Mutating a nanobody against bacterial acylphosphatase

The target is a bacterial acylphosphatase: MCRLIAIVRGRVQGVGYRMFVLEHAQRLGLTGYVRNLPDGEVEVVAEGREEALQSLLTYLHRGPLGAIVREVETYWSEPTGAFDRFFIAR

The starting binder is a nanobody of 116 residues: QLQLVESGGGLVQAGGSLRLSCTASGSAYYMGWFRQGPGKEREFVAVIYVSSGSTYYVDSVKGRFTISRDNAKNTLYLQMNSLKSEDTAVYYCAAQGPEPSPIPYWGKGTRVTVSS

Structure prediction before any mutation:
């Protein structure tokens, strides 16, 4: 069990990015959230098995159709256990 | 290879309805609609994930637009109700295959003009 925090930069808002993350994170059995940041970035916080988090990270670098992902900044840590599902946060 | 052919665009008065169609030549994991208004970037409108059936919409169309798919006809639909002038755009069908290295596919687009 691991925790991943990712900050995604590029053309990543208004392109269905958060819905893309939600769909894949739920399918991978991950908990946490995704949200838009005020400066045009997307924040992803996810907890789960390391293999599933690495799969999510691959999707974050790719993004949905219409997205241009220029950078994915990542931080790894111990899981907090704070989440019981994956959701889009405000 | 996946080919996407859109249809159903046209001129409609504000408050009216249109149904867009997109016929796909093969399987897709993710299908959706994007639009590009005059002088604007292409933007997300709606998506359907084929295996889960999950649908997602941009907030500005939620409650007015409905995305659906007919698996037997391999056809994606966008029912657009309560149309507004700001919905004027070229609407693109988009798809991505389920492969580990998915290739994105775009239709040529169908034009929707909403007059007031």
């Amino acid at each position: 069990m691991c925790r991943l925090i990712a900050i995604v930069r590029g053309r990543v808002q208004g392109v269905g990015y958060r819905m893309f993350v939600l769909e894949h994170a739920q399918r991978l059995g991950l908990t946490g959230y995704v949200r838009n940041l005020p400066d045009g970035e997307v924040e992803v916080v996810a907890e789960g098995r390391e293999e599933a988090l690495q799969s999510l990270l691959t999707y974050l670098h790719r993004g949905p159709l219409g997205a241009i992902v220029r950078e994915v900044e990542t931080y790894w840590s111990e899981p907090t256990g704070a989440f019981d599902r994956f959701f889009i946060a405000r | 290879q996946l080919q996407l052919v859109e249809s159903g665009g046209g001129l409609v008065q504000a408050g009216g309805s249109l149904r867009l169609s997109c016929t796909a030549s093969g399987s897709a994991y993710y299908m959706g609609w994007f639009r590009q208004g005059p002088g604007k970037e292409r933007e997300f409108v709606a998506v359907i994930y084929v295996s889960s059936g999950s649908t997602y919409y941009v907030d500005s169309v939620k409650g007015r637009f409905t995305i659906s798919r007919d698996n037997a006809k391999n056809t994606l639909y966008l029912q657009m109700n309560s149309l507004k002038s700001e919905d004027t755009a070229v609407y693109y069908c988009a798809a991505q295959g389920p492969e580990p290295s998915p290739i994105p596919y775009w239709g040529k687009g169908t034009r929707v003009t909403v007059s007031s």

The site combines a helix bearing target Met19, Glu23, His24 and Arg27 with two loops, one running from Gly14 to Gly16 and the other carrying Leu65. At the start, binder Tyr30, Phe34, Pro104 and Trp106 surround that leucine, while binder Ser52, Ser54 and Tyr56 hydrogen-bond to target Glu23. Residues are numbered sequentially along each chain, with no antibody numbering scheme.

Every structure here, and every gain, loss or tie, is a computed estimate rather than a measurement. Each mutant is built on the best design so far, called the baseline, and replaces it only by outperforming it.

The first mutant changes binder Ala95 to Leu, and it underperforms the starting design in silico. The alanine only grazes target Leu65. With leucine there, the nanobody cannot be placed reliably on the target, so there are no new contacts to explain the loss.

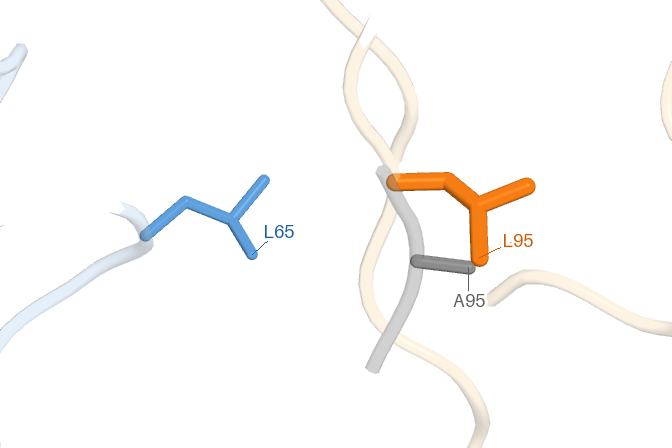
Binder Ala95 to Leu beside target Leu65, with the old side chain in gray, the new one in orange and target residues in blue. Throughout, dashed lines are the polar contacts of just the one model drawn; the text counts only contacts that most of the models share.

Binder Pro100 to Leu underperforms by a wide margin. The proline has no consistent contact with the target, yet the mutant has no dependable binding pose. Proline restricts the backbone, so it may help shape this binder loop in the starting design.

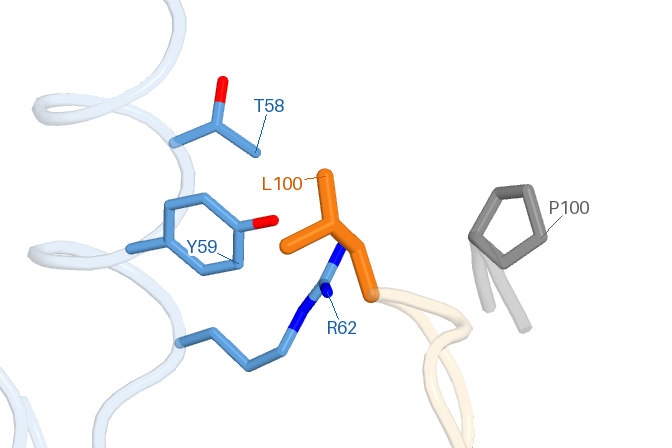
Binder Pro100 to Leu, laid onto the earlier design's pose, with target Thr58, Tyr59 and Arg62.

Next door, binder Glu99 to Gly also underperforms badly. The glutamate has no regular partner on the target, and the mutant's placement is uncertain. Glycine may make the loop too flexible, though the contacts offer no evidence either way.

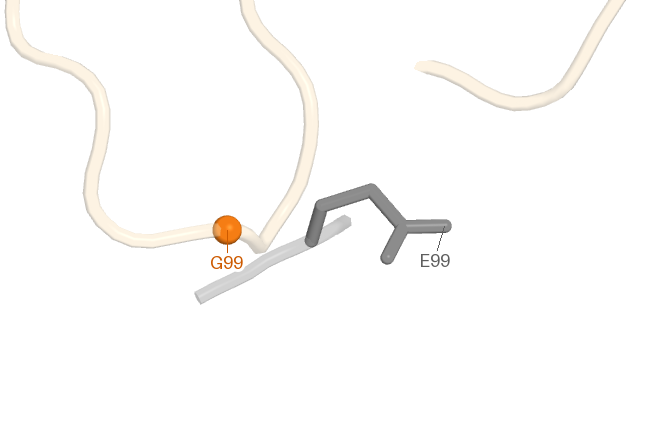
Binder Glu99 to Gly, with no target residue near enough to be drawn.

With binder Pro104 changed to Arg, the design greatly underperforms in silico. The proline ring rests against target Leu65, and no convincing pose emerges once it is replaced. A long, charged side chain is probably a poor substitute for a compact ring beside that leucine.

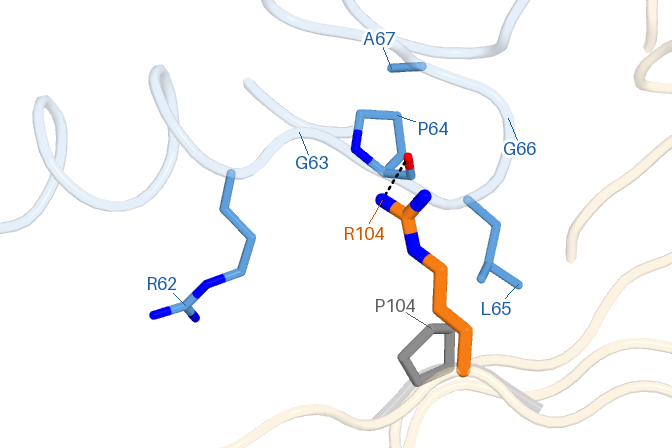
Binder Pro104 to Arg, with the target stretch from Arg62 to Ala67.

Changing binder Gln96 to Arg leaves the design about level with the baseline. The glutamine just brushes target Leu65, whereas arginine hydrogen-bonds to the backbone of target Gly63. Binder Phe34 also gains contact with target Val15, but binder Pro102 leaves target Arg62. These shifts may cancel out, and Gln96 stays.

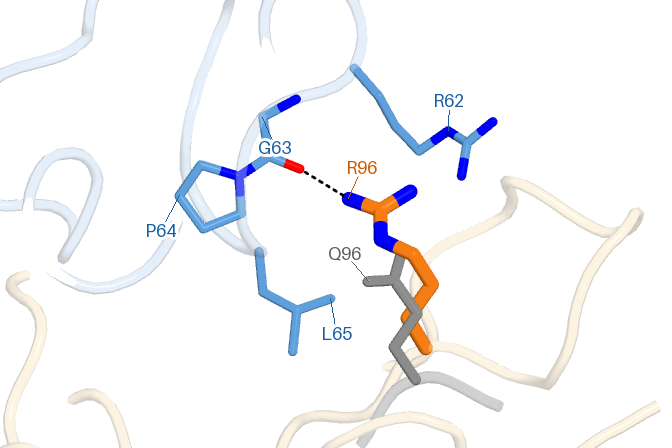
Binder Gln96 to Arg, with target Arg62, Gly63, Pro64 and Leu65.

Binder Tyr29 to Asp underperforms. The tyrosine lies against target His24 and hydrogen-bonds to Arg27. An acid might seem a natural partner for that arginine, but the mutant yields no reliable pose, which suggests that the ring is worth more here than a complementary charge.

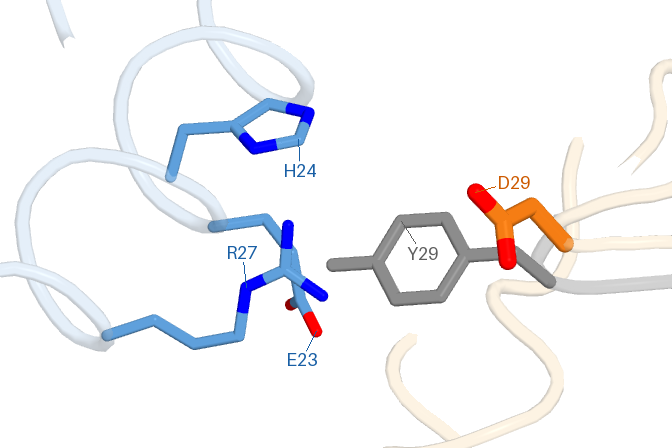
Binder Tyr29 to Asp, with target Glu23, His24 and Arg27.

The next mutant pairs binder Tyr29 to Phe with Tyr30 to Glu, and it outperforms the baseline in silico. Phe29 gives up the bond to target Arg27 but sets its ring against Glu23 and His24. Glu30 keeps the old contact with target Leu65, adds Pro64 and hydrogen-bonds to the Leu65 backbone. Glutamate can do both jobs because it has a nonpolar stem and a tip that accepts hydrogen bonds.

Elsewhere, binder Phe34, Ala94 and Gln96 gain contacts along the same target loop, while binder Arg42 and Phe44 lose their hydrogen bonds to target Arg11 and Gly14. Neither mutation can be credited alone, and both are carried forward.

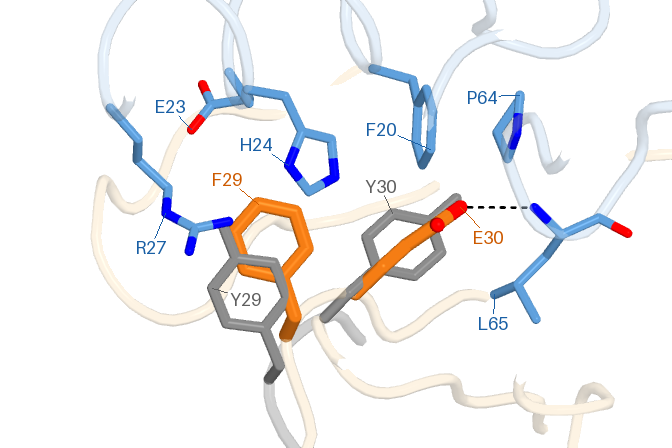
Binder Tyr29 to Phe and Tyr30 to Glu, with target Phe20, Glu23, His24, Arg27, Pro64 and Leu65.

Binder Tyr49 to Phe, together with Ala95 to Leu, outperforms this new baseline by a large margin. Either ring at position 49 sits against target Met19, Phe20 and Glu23, and Leu95 grazes target Leu65 just as alanine does. The one added contact is between binder Phe29 and target Phe20. Shedding a hydroxyl may suit this largely nonpolar patch, but the contacts hardly explain so large a gain or say which mutation supplies it. Both join the baseline, including the leucine that underperforms on its own in the starting design.

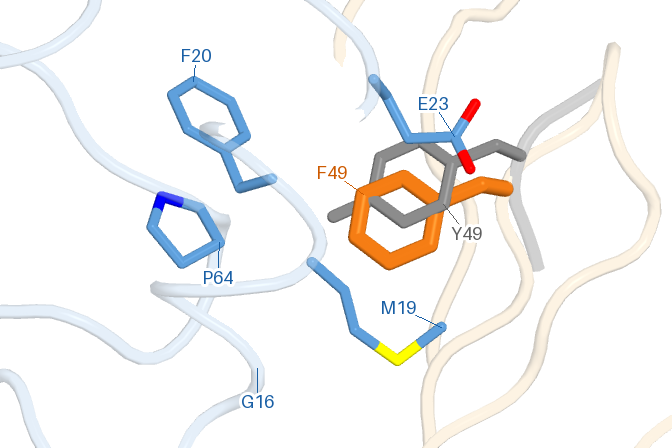
Binder Tyr49 to Phe, with target Gly16, Met19, Phe20, Glu23 and Pro64.

Binder Phe29 to Asn underperforms heavily. The ring spans target Phe20, Glu23 and His24, while the small, polar asparagine holds on to none of them. Binder Glu30 gains a salt bridge with target Arg62, but binder Gln96, Pro98 and Pro102 all lose contacts. As with aspartate, the likely lesson is that this face of the helix needs a broad, nonpolar partner.

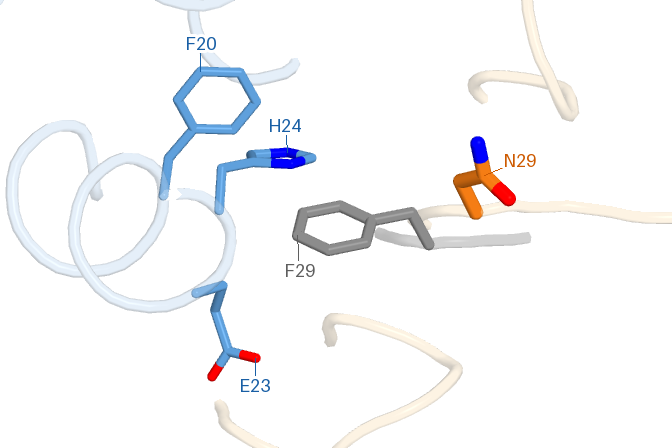
Binder Phe29 to Asn, with target Phe20, Glu23 and His24.

Combining binder Glu30 to Leu with Tyr56 to Ser gives a mutant that greatly underperforms in silico. Leu30 still touches target Pro64 and Leu65 and adds Phe20, but its side chain cannot hydrogen-bond to the Leu65 backbone. Ser56 trades the tyrosine's coverage of target Gly14, Val15, Gly16 and Met19 for a hydrogen bond to the Gly16 backbone. Either loss could be responsible.

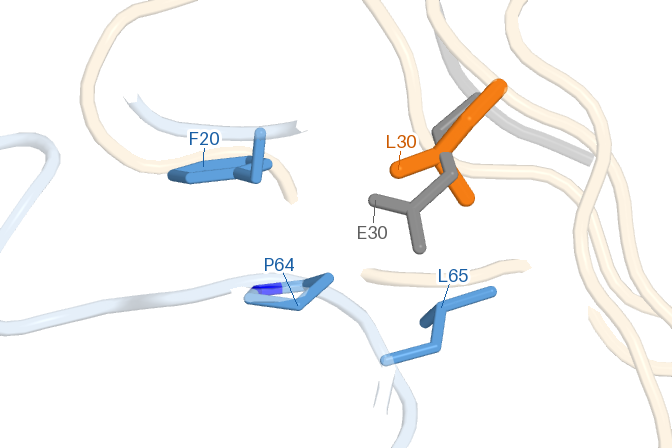
Binder Glu30 to Leu, with target Phe20, Pro64 and Leu65.

Binder Tyr56 to Ser alone also underperforms by a wide margin. Serine again bonds to the backbone of target Gly16 and gives up the ring's packing. Glycines leave the backbone exposed for a flat ring to lie on, and a hydrogen bond apparently cannot replace that fit. Since this mutation is enough for a large loss, the effect of Leu30 remains unknown.

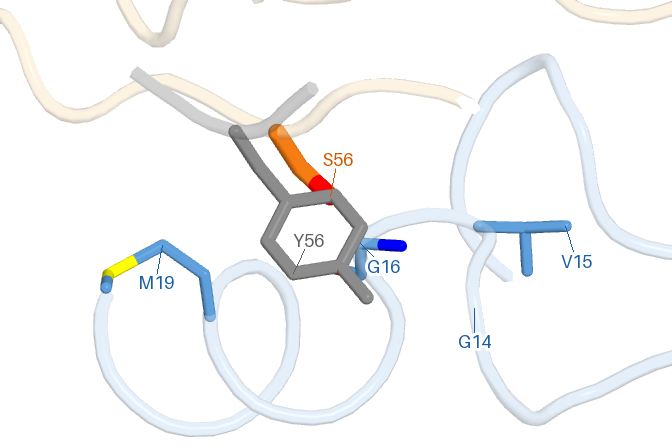
Binder Tyr56 to Ser, with target Gly14, Val15, Gly16 and Met19.

A mutant carrying binder Phe29 to Tyr and Glu99 to Asp strongly underperforms. Tyr29 keeps target His24 but exchanges Phe20 and Glu23 for Arg27 and Tyr59. Position 99 goes from skimming target Tyr59 to a backbone hydrogen bond with Arg62, and among other shifts binder Gln96 loses its bond to target Gly63. The hydroxyl may draw the ring away from its nonpolar seat, though the two mutations are not separated here.

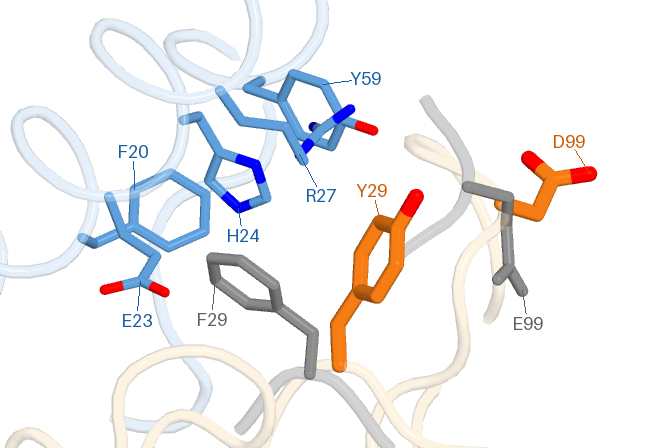
Binder Phe29 to Tyr and Glu99 to Asp, with target Phe20, Glu23, His24, Arg27 and Tyr59.

Binder Ser54 to Phe with Glu99 to Val underperforms in silico. Ser54 lies at the fringe of target Met19 and Glu23, and the new ring settles on Met19. Val99 lacks even the glutamate's faint contact with target Tyr59. Binder Phe44 moves from target Val15 to Gly66, binder Pro100 gains target Tyr59, and binder Pro102 leaves target Arg62. These mixed changes point to no single cause.

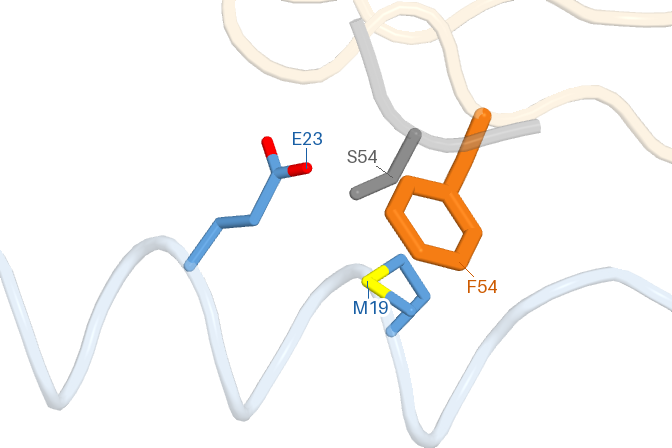
Binder Ser54 to Phe, with target Met19 and Glu23.

Binder Pro100 to Leu comes up again, and this time it outperforms the baseline. Here the proline already touches target Thr58, and the longer leucine extends across Ser55, Thr58 and Tyr59, a helical surface with a methyl group and a ring for it to lean on. In the starting design, where the same mutation fares far worse, position 100 has no consistent contact. The intervening mutations seem to have brought it within reach of the helix. Leu100 is kept.

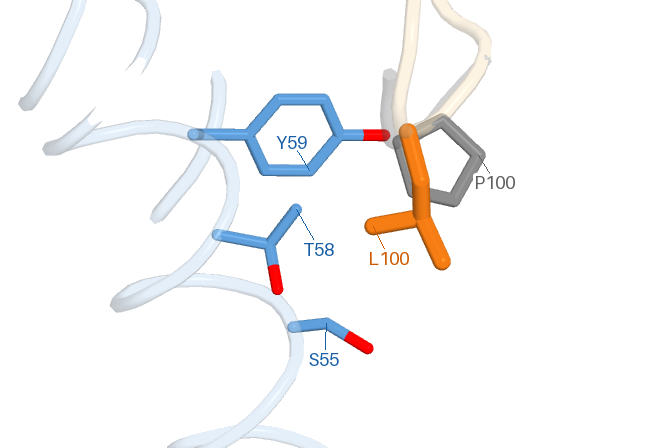
Binder Pro100 to Leu, with target Ser55, Thr58 and Tyr59.

Changing binder Glu30 to Tyr and Pro104 to Leu makes the design underperform severely. In the baseline, Glu30 holds target Pro64 and Leu65, while Pro104 only brushes Arg62 and Leu65. The mutant cannot be placed with confidence. Losing the glutamate's hydrogen bond, the proline's rigidity or both could account for that.

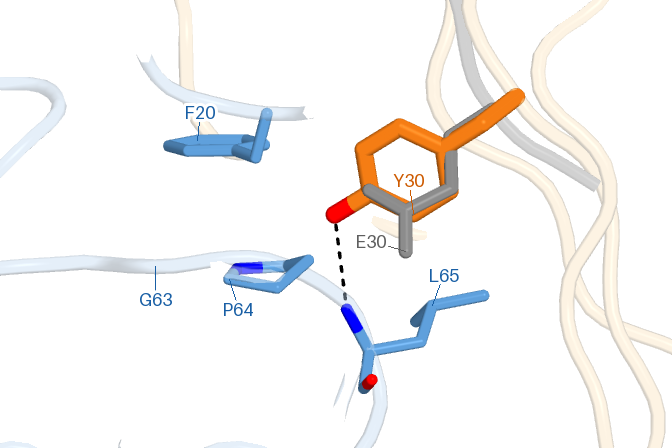
Binder Glu30 to Tyr, with target Phe20, Gly63, Pro64 and Leu65.

Binder Phe49 to Tyr plus Tyr56 to Asp underperforms by a large margin in silico. Tyr49 keeps target Met19 and Glu23 but loses Phe20, as does binder Phe29. Asp56 retains target Met19 and lets go of Gly14, Val15 and Gly16. New contacts, including a salt bridge from binder Glu41 to target Arg11, apparently fail to offset the lost aromatic packing, although each mutation's share is unclear.

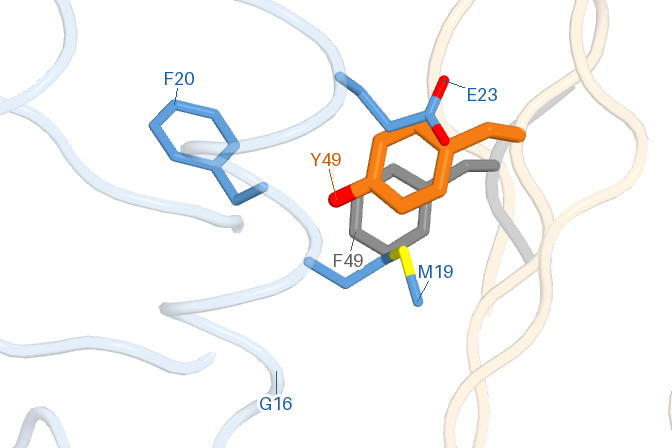
Binder Phe49 to Tyr, with target Gly16, Met19, Phe20 and Glu23.

Binder Pro104 to Val greatly underperforms. Valine makes fuller contact with target Leu65 than proline does, but along the same binder loop Gln96 and Pro98 lose their hydrogen bonds to target Gly63 and Tyr59, and Leu100 slips off target Ser55. This suggests that the proline matters mainly for loop shape, which would also fit the arginine and leucine mutants at this position.

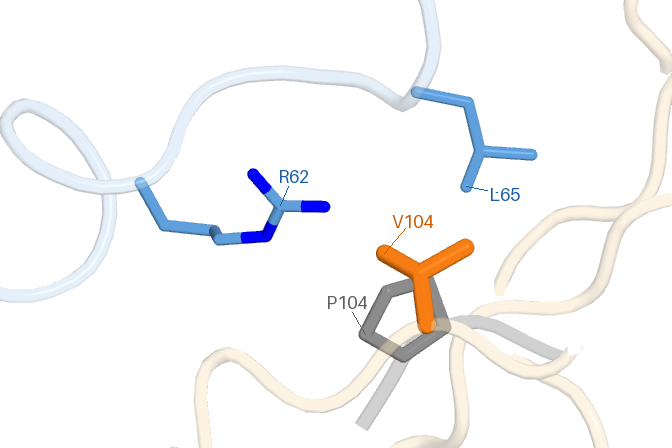
Binder Pro104 to Val, with target Arg62 and Leu65.

The best design overall carries Tyr29 to Phe, Tyr30 to Glu, Tyr49 to Phe, Ala95 to Leu and Pro100 to Leu. It far outperforms the starting nanobody in silico, and its interface is predicted with confidence.

Its sequence is: QLQLVESGGGLVQAGGSLRLSCTASGSAFEMGWFRQGPGKEREFVAVIFVSSGSTYYVDSVKGRFTISRDNAKNTLYLQMNSLKSEDTAVYYCALQGPELSPIPYWGKGTRVTVSS

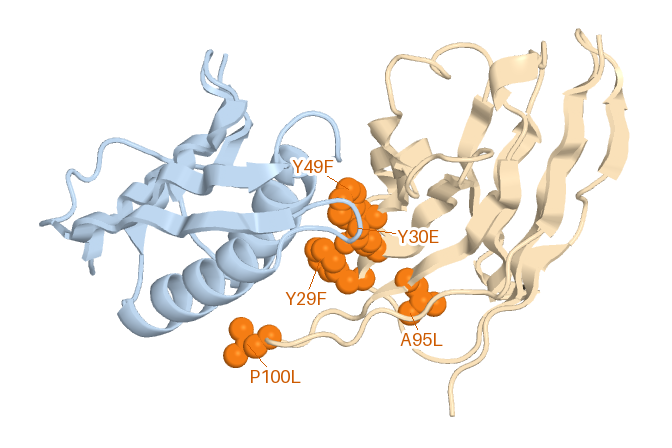
The whole final complex, with the target in pale blue, the binder in pale orange and the side chains that differ from the start as orange spheres.

Against this target, the predictions favor aromatic rings on the helix from Met19 to His24 and on the glycine-rich loop beside it. Binder Phe29 and Phe49 share target Phe20 and Glu23, and binder Tyr56 covers target Gly14 to Gly16 and Met19. Phenylalanine looks preferable to tyrosine at 29 and 49, though that evidence comes only from paired mutations.

On the target's Leu65 loop, the favored design combines packing from binder Phe34 and Ala94 with hydrogen bonds from binder Glu30 and Gln96 to the target backbone. Binder Ser52 adds a bond to target Glu23. Leucine at binder position 100 improves predicted binding once it can reach target Ser55, Thr58 and Tyr59.

The predictions argue against small polar or acidic side chains at binder positions 29 and 56, and against replacing Pro104. Every mutant that replaces binder Glu99 also underperforms, for reasons the contacts leave unclear. Above all, they favor keeping the broad ring contacts and the loop that supports the interface over trading either for an extra hydrogen bond or salt bridge.